# Fitting a minibinder to a (2Fe-2S)-binding protein

The target, a (2Fe-2S)-binding protein from Planctomycetota, or possibly one domain of it: MNLDDPICLCHHVSLRKLLSFARRVQPKHPSQMADCLGAGTGCGWCIPTLSRIAEDPDGFRLDTSPEQYAAARKEYRRSGERPSLDDTNAPSGGEPNRDSP

The starting binder, of 75 residues: QEIKMRVKKSKIKSFIKSLKKELKKEGFKMRRILDMGYYWLNYLAKNKKGILIWINVLYPSSDIYKVNIYIEKPN

A model of the two together, with the target as the first chain:
């Protein structure tokens, strides 16, 4: 993925705009990324990517091609299913978030 | 098509319950598809015609939740 490739396909928000926003605003929560041109408030496919950008905009990398990214989103929109996260995030012993409504 | 709403924190649970009930009357099945820790909830409601309604419930800045409803027709 390159700087001019869209990360939010619903609102056509590029990686460049999201990185610039995150560096300038330094969001405390990933939901604050939605203030960047409505990113993530369509189908929500990019919400996890927005969280990664917000957490570390200077270290962020996404090695998928724009075509692979869009194809995965098409399947998500068809199925309503996200890729499983249990293999990627669970073994580290996550902590409960006590602030959730 | 997008609908942007602000909903008081004290009313958000009843708002979501009512929205799910109203969408069911219109033939939609609504489910939560992402819980991003407390700050971002994402729901999908789909009907038999393939119309998709995405509902995003975003972190309150004080007493107000932002609710974005995004409606997509099938291709």
């Amino acid at each position: 993925m390159n700087l001019d490739d869209p990360i939010c396909l619903c609102h056509h928000v590029s990686l460049r705009k999201l990185l610039s926003f995150a560096r300038r605003v330094q969001p405390k929560h990933p939901s604050q990324m939605a203030d960047c041109l409505g990113a993530g408030t369509g189908c929500g496919w990019c919400i996890p990517t927005l969280s990664r950008i917000a957490e570390d905009p200077d270290g962020f990398r996404l090695d998928t091609s724009p075509e692979q990214y869009a194809a995965a989103r098409k399947e998500y929109r068809r199925s309503g299913e996200r890729p499983s996260l249990d293999d990627t995030n669970a073994p580290s012993g996550g902590e409960p978030n006590r602030d959730s409504p | 098509q997008e609908i942007k709403m602000r909903v008081k924190k004290s009313k958000i649970k009843s708002f979501i319950k009512s929205l799910k009930k109203e969408l069911k009357k219109e033939g939609f099945k609504m489910r939560r598809i992402l819980d991003m820790g407390y700050y971002w909830l994402n729901y999908l409601a789909k009907n038999k015609k393939g119309i998709l309604i995405w509902i995003n419930v975003l972190y309150p800045s004080s007493d107000i939740y932002k609710v974005n409803i995004y409606i997509e027709k099938p291709n």

The site centres on the target's loop from Ala39 to Gly44, bordered by helices carrying Pro30, Ile47 and Tyr76. The binder lays its strands across this surface. All complexes here are predicted structures, and effects on binding are computed from them rather than measured. Each trial is made on the best design so far, called the reference, and compared with it.

## The outer strands and their neighbours

Is predicted binding worse or better with Y38D and Y70M? Neither; it is about the same, so the starting design remains the reference. In a binder loop, Tyr38 only grazes the target's Pro96 and Asn97, and aspartate makes no lasting contact. On strand 5, methionine keeps Tyr70's contacts with the target's Cys10 and Gly42 and adds Cys43, suggesting that a flexible nonpolar chain can replace the ring.

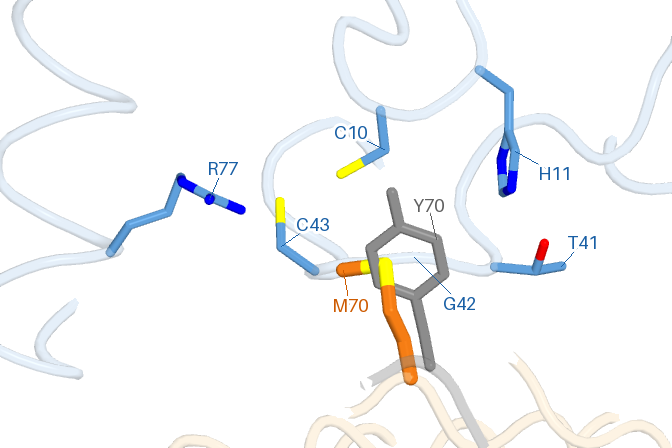
Y70M near the target's Cys10, Gly42 and Cys43, with the old side chain gray, the new one orange and target residues blue. Throughout, dashed lines are the polar contacts of just the one model drawn; the discussion ignores those that don't recur across predictions.

Are R31V and N68F expected to hurt or help binding? Neither, and the reference stays. On strand 2, valine gives up Arg31's salt bridge to the target's Glu81 and its hydrogen bond to the Gly80 backbone. Phenylalanine rests on the target's Thr41, as Asn68 does. New contacts, from binder Met36 to target Ser51 and binder Lys46 to the target's Arg78 backbone, may offset the loss.

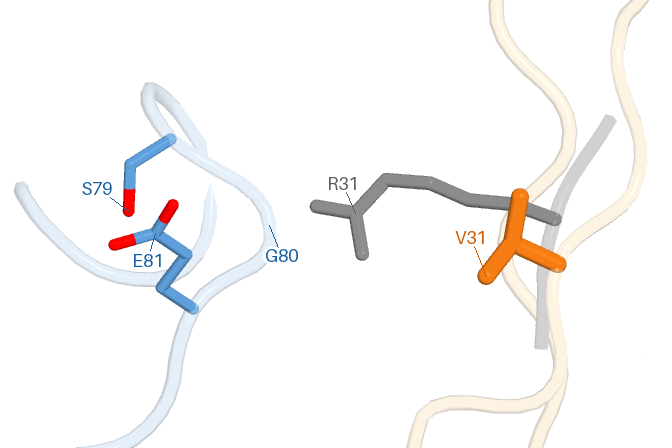
R31V beside the target's Ser79, Gly80 and Glu81.

After L34I and K46Y, does the modelled binder hold the target more or less avidly? Less avidly, it seems. Isoleucine keeps Leu34's contacts with the target's Ile47 and Arg82 and adds Pro48. Tyrosine loses Lys46's faint touch on the target's Arg78, and binder Glu2 no longer lies against target His11. These small changes do not clearly explain the decline.

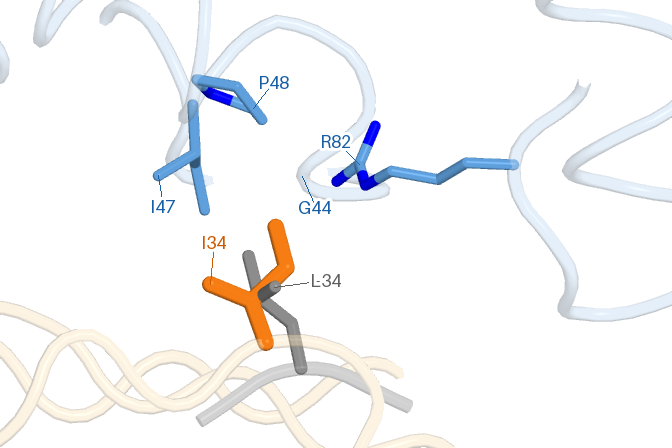
L34I among the target's Gly44, Ile47, Pro48 and Arg82.

## The central strands

Do M36L and Y39V improve complementarity with the target? Yes, predicted binding improves, and this design becomes the reference. Where Met36 lies on the target's Ile47, leucine meets Pro30 and Ser51. On strand 3, valine keeps Tyr39's contacts with the target's His29 and Pro30. The binder also engages the target's C-terminal tail, with its Arg32 reaching Pro96 and Asn97 and its Leu34 reaching Gly93. Compact nonpolar side chains may sit better around the proline ring, though neither mutation can take the credit alone.

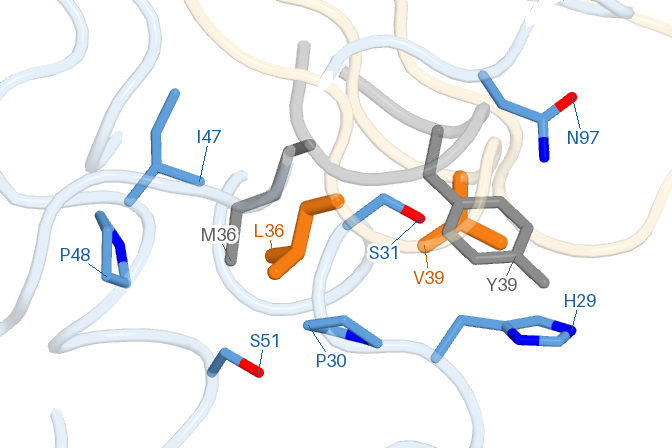
M36L and Y39V near the target's His29, Pro30, Ile47 and Ser51.

Is computed binding worse or better with N42Q and N68D? Worse. The binder's Asn42 touches the target's Ile47 and hydrogen-bonds to Tyr76. The longer glutamine keeps that bond and adds others to Arg82 and the Cys43 backbone, but leaves Ile47. Aspartate still touches the target's Thr41, where burying a charge could be costly. Extra hydrogen bonds need not make a better interface.

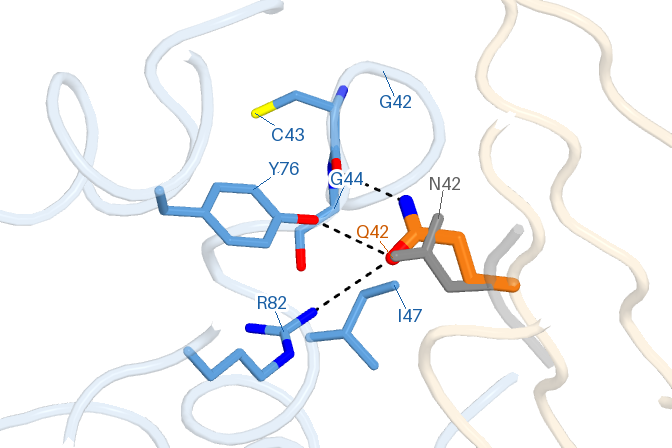
N42Q among the target's Cys43, Ile47, Tyr76 and Arg82.

Do V39L and L58A hurt or help predicted binding? They hurt badly. Leucine at binder position 39 keeps the target's His29 and gains a backbone hydrogen bond to Ser31, but loses Pro30. On strand 4, Leu58 covers the target's Ser31 and Thr41, whereas alanine scarcely reaches Ser31, probably leaving a gap. The binder's Arg32 and Leu34 also lose contacts with the tail.

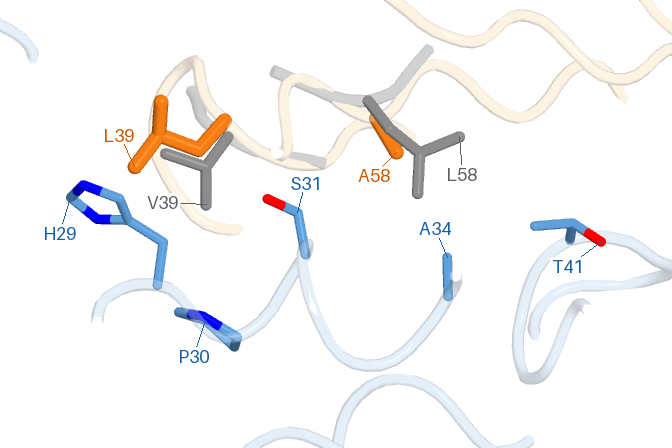
V39L and L58A near the target's His29, Pro30, Ser31 and Thr41.

After D35H and W40V, is the binder expected to bind more or less avidly? Far less avidly, and no reliable complex emerges. In the reference, binder Asp35 hydrogen-bonds to the tail's Asn97 and Ser100, while binder Trp40 spans the target's Pro30, Ser31, Gly40, Ile47 and Leu50. Valine is presumably too small for that pocket, although histidine may contribute to the loss.

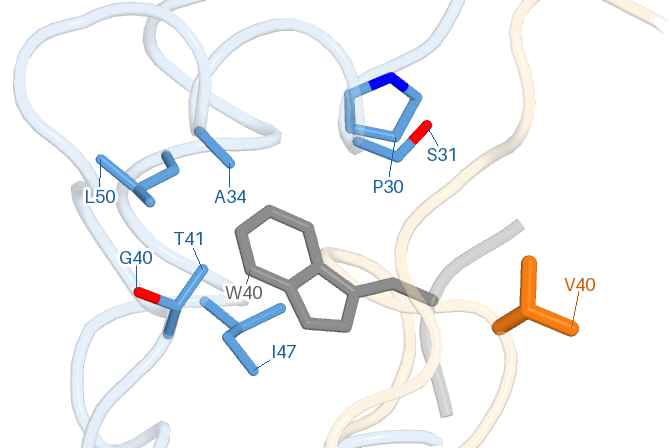
W40V laid onto the reference pose, among the target's Pro30, Ser31, Gly40, Ile47 and Leu50.

## Strand 2 and the target's tail

Do R31L and L41M improve the fit? No, predicted binding worsens sharply, and the binder shifts on the target. Leucine cannot make Arg31's polar links to the target's Gly80 and Glu81, and methionine loses Leu41's contacts with Ser100 and Pro101. Binder Arg32 leaves the tail for the target's Tyr76 and Gly80. Losing both attachments may let the binder slide.

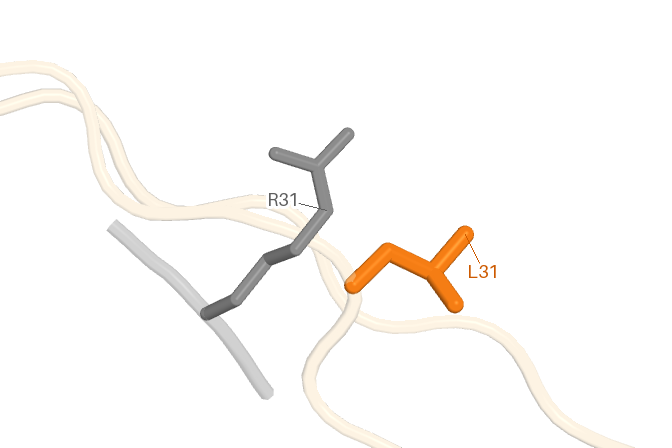
R31L, with the old binder laid onto the new pose and no target residue near enough to draw.

Is modelled binding worse or better with L34R and L58F? Much worse. Binder Leu34 lies against the target's Ile47, Pro48 and Gly93; arginine abandons these, making only a backbone hydrogen bond to Arg82. Phenylalanine keeps Leu58's contacts and adds the target's Ala34. A charge on the nonpolar patch is a plausible cause, though the bulkier ring is not tested separately.

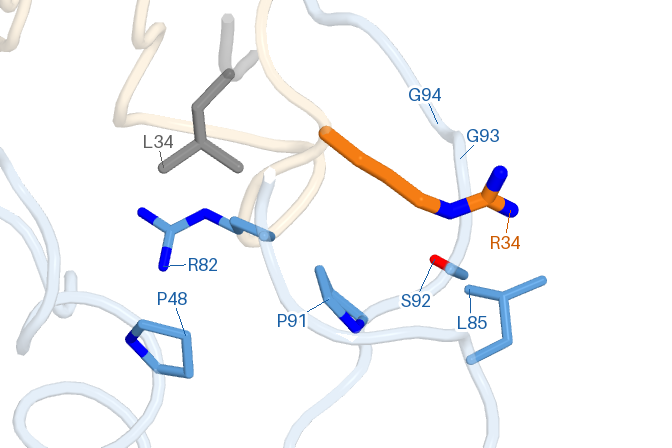
L34R near the target's Pro48, Arg82 and Gly93.

Should we expect D35N and L36M to hurt or help binding? They hurt considerably. Without the charge of binder Asp35, asparagine leaves the tail and hydrogen-bonds to the target's Arg82. The restored methionine trades the target's Pro30 for Ile47 while keeping Ser51, and binder Arg31 loses its salt bridge. The pair seems to undo the arrangement gained with M36L and Y39V.

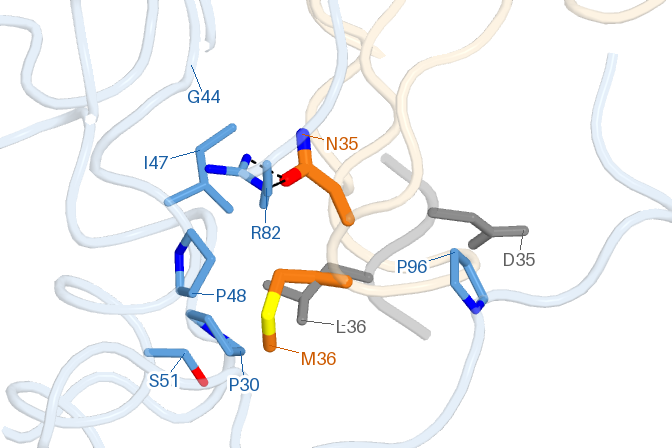
D35N and L36M near the target's Pro30, Ile47, Ser51, Arg82 and Pro96, with the old binder laid onto the new pose.

After R31Q and V39S, does the modelled binder bind more or less avidly? Much less avidly, it seems. Neutral glutamine loses Arg31's salt bridge and only brushes the target's Gly80. Serine keeps the target's Pro30 and hydrogen-bonds to Ser31, but loses Val39's contact with His29. Several tail contacts also go, and the new bonds apparently cannot compensate.

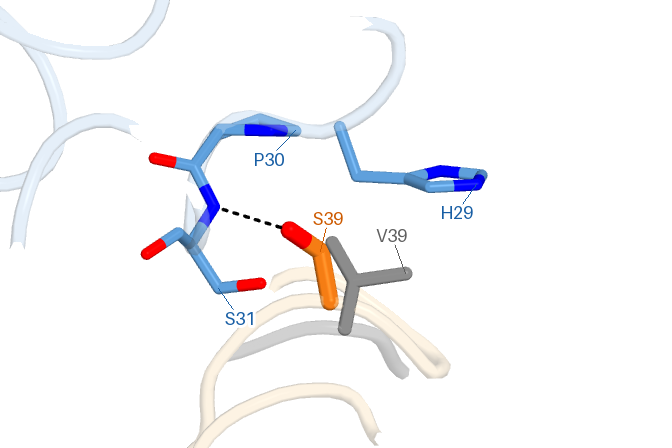
V39S beside the target's His29, Pro30 and Ser31.

Do R31V and Y59F make the surfaces more complementary? No, computed binding falls steeply. Valine again forfeits the target's Gly80 and Glu81, phenylalanine loses the hydrogen bond from Tyr59's backbone to the target's Ser31, and binder Arg32 lets go of the tail. R31V is tolerated alongside N68F in the starting design, so either its cost depends on its surroundings or Y59F does much of the damage.

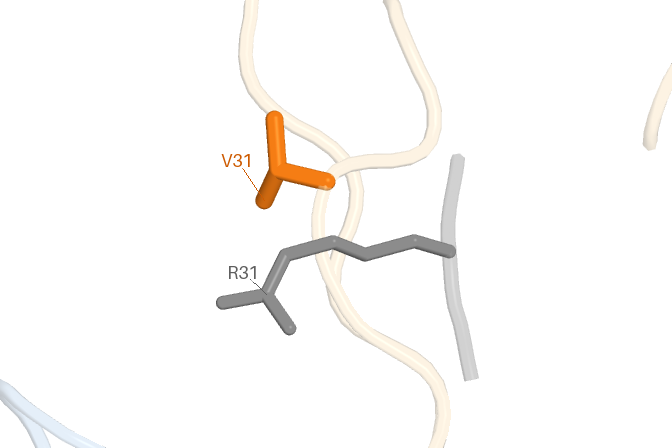
R31V, with the old binder laid onto the new pose and no target residue close enough to show.

## The binder's loops and the central pocket

Is predicted binding worse or better with P60D and E72Y? Worse. The backbone of binder Pro60 hydrogen-bonds to the target's Gln32, a link that aspartate loses, perhaps because the loop is less rigid. On strand 5, tyrosine replaces Glu72's salt bridge to the target's Arg77 with a glancing contact. Either loss could matter.

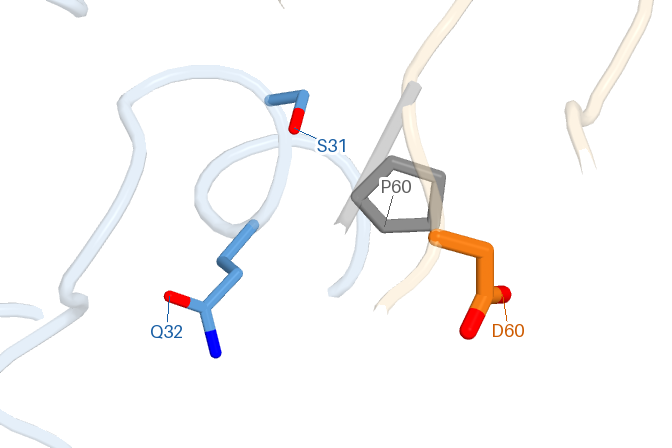
P60D near the target's Ser31 and Gln32.

Do D35E and W40Q hurt or help in the prediction? They hurt greatly, leaving no trustworthy placement of the binder. Glutamate keeps the charge of binder Asp35 but lengthens its reach toward the tail. Glutamine puts a smaller, polar group in place of Trp40's broad ring, which seems the more drastic change for a largely nonpolar pocket.

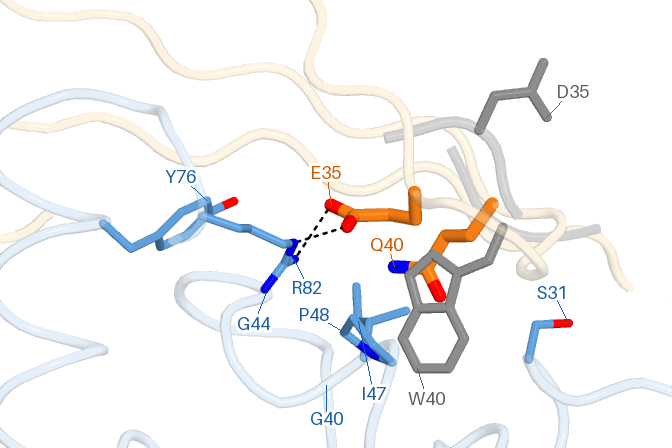
D35E and W40Q near the target's Ser31, Gly40, Ile47, Pro48 and Arg82.

After W40V and W54H, is binding predicted to be more or less avid? Far less avid, again without a dependable complex. Besides shrinking binder Trp40, this trial removes Trp54, which on strand 4 covers the target's Gly42, Cys43, Tyr76 and Arg77. Binder Asp35 is intact this time, which strengthens the suspicion that the large rings matter.

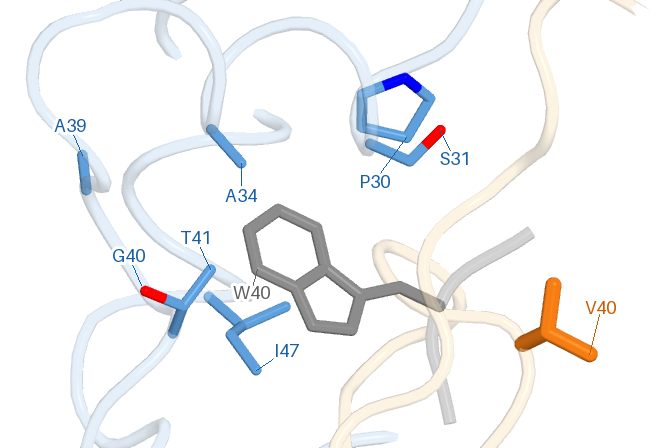
W40V laid onto the reference pose, near the target's Pro30, Ser31, Gly40 and Ile47.

Do S61L and E72I improve complementarity? No, predicted binding drops severely, and the binder's position becomes uncertain. In the reference, binder Ser61 just skims the target's His29 and Gln32, so leucine might crowd that edge. Isoleucine cannot pair with the target's Arg77 as Glu72 does. The contacts alone hardly explain so large a loss.

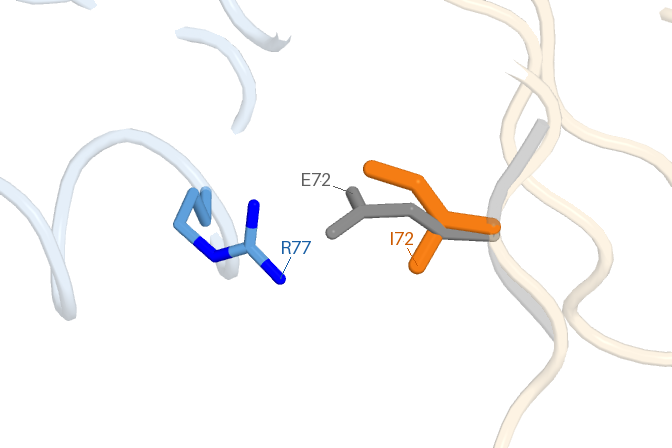
E72I laid onto the reference pose, beside the target's Arg77.

Is computed binding worse or better with W40L and P60L? Far worse. Leucine at binder position 40 reaches the target's Ser31 and Ile47 but misses Trp40's other partners, Pro30, Gly40 and Leu50. Replacing binder Pro60 again loses the bond to the target's Gln32. Nonpolar character alone appears insufficient for the pocket; it probably takes breadth too.

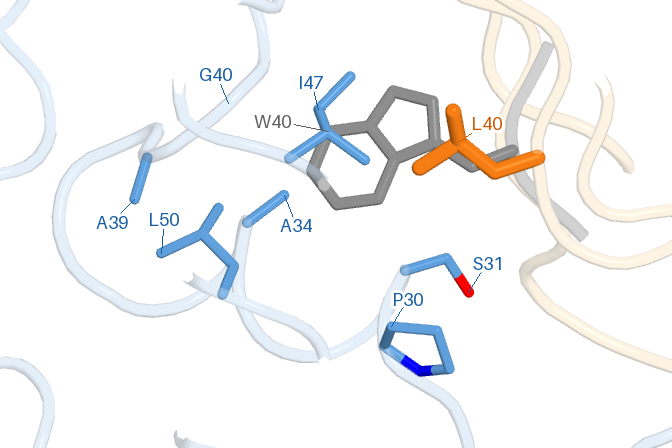
W40L among the target's Pro30, Ser31, Gly40, Ile47 and Leu50.

## The rim of the interface

Are Y38F and P74L predicted to hurt or help binding? They help, and this design becomes the reference. Phenylalanine loses Tyr38's hydrogen bond to the target's Asn97 and touches the tail only lightly, while binder Arg32 gains a hydrogen bond to Ser100. Near the binder's C-terminus, Pro74 makes no lasting contact, but leucine lies against the target's Arg77 and Arg78. Covering their nonpolar stems plausibly helps, though the mutations are only tested together.

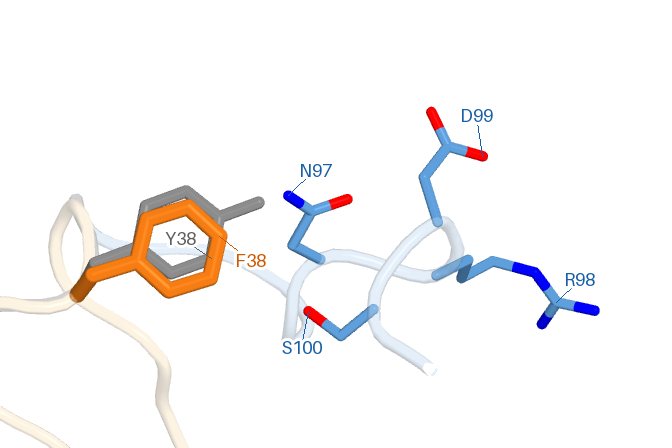
Y38F beside the target's Asn97, Arg98, Asp99 and Ser100.

After L36D and N68Q, does the modelled binder bind more or less avidly? Much less avidly, it seems. Aspartate loses Leu36's contact with the target's Pro30 and hardly reaches Ser51. Glutamine stays on the target's Thr41 and adds a hydrogen bond, but binder Arg32 loses bonds to the tail. A charge at the nonpolar position 36 is the likelier cause.

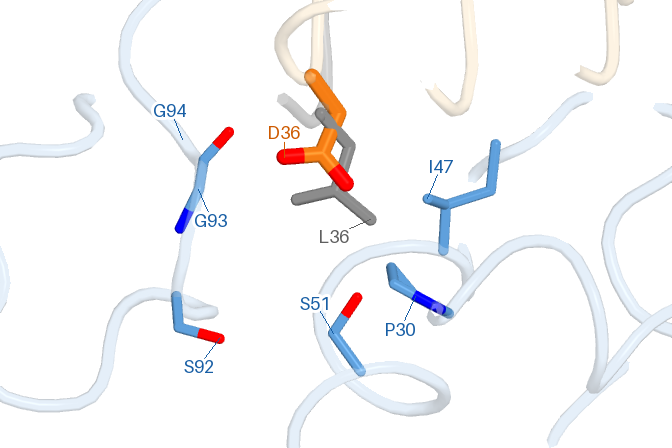
L36D near the target's Pro30, Ile47 and Ser51.

## What the target wants

The best design carries M36L, Y38F, Y39V and P74L. It is predicted to bind far better than the starting design, with a confidently modelled interface.

Its sequence: QEIKMRVKKSKIKSFIKSLKKELKKEGFKMRRILDLGFVWLNYLAKNKKGILIWINVLYPSSDIYKVNIYIEKLN

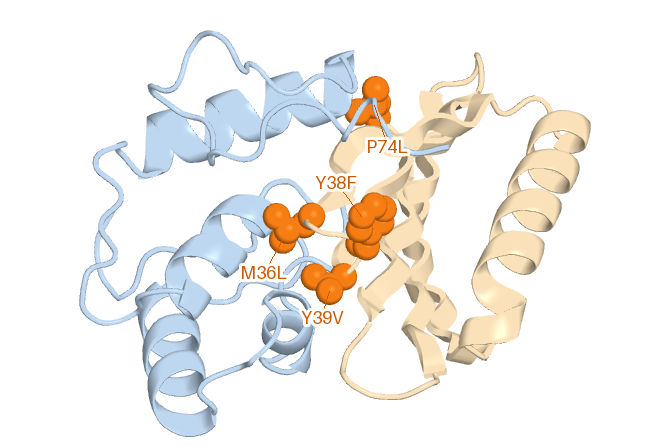
The final complex, with the target pale blue, the binder pale orange and the side chains that differ from the start as orange spheres.

The predictions favor a broad aromatic centre, with binder Trp40 between the target's Pro30 and Ile47 and binder Trp54 over Gly42, Cys43 and Tyr76. Around it they favor medium-sized nonpolar side chains: the binder's Leu34, Leu36, Val39 and Leu58, with Leu74 against the target's arginines at the rim.

Polar contacts secure the edges. The binder's Arg31 and Glu72 pair with the target's Glu81 and Arg77, while its Arg32 and Asp35 hydrogen-bond to the tail. The binder's Asn42 and Asn56 bond to the target's Tyr76 and central loop backbone. Binder positions 38 and 70 appear more forgiving.

Since every trial changes two residues, each preference is an inference. Still, the predictions argue against shrinking position 40, putting charges at 34 or 36, replacing Pro60 or Glu72, and trading nonpolar contact for extra hydrogen bonds.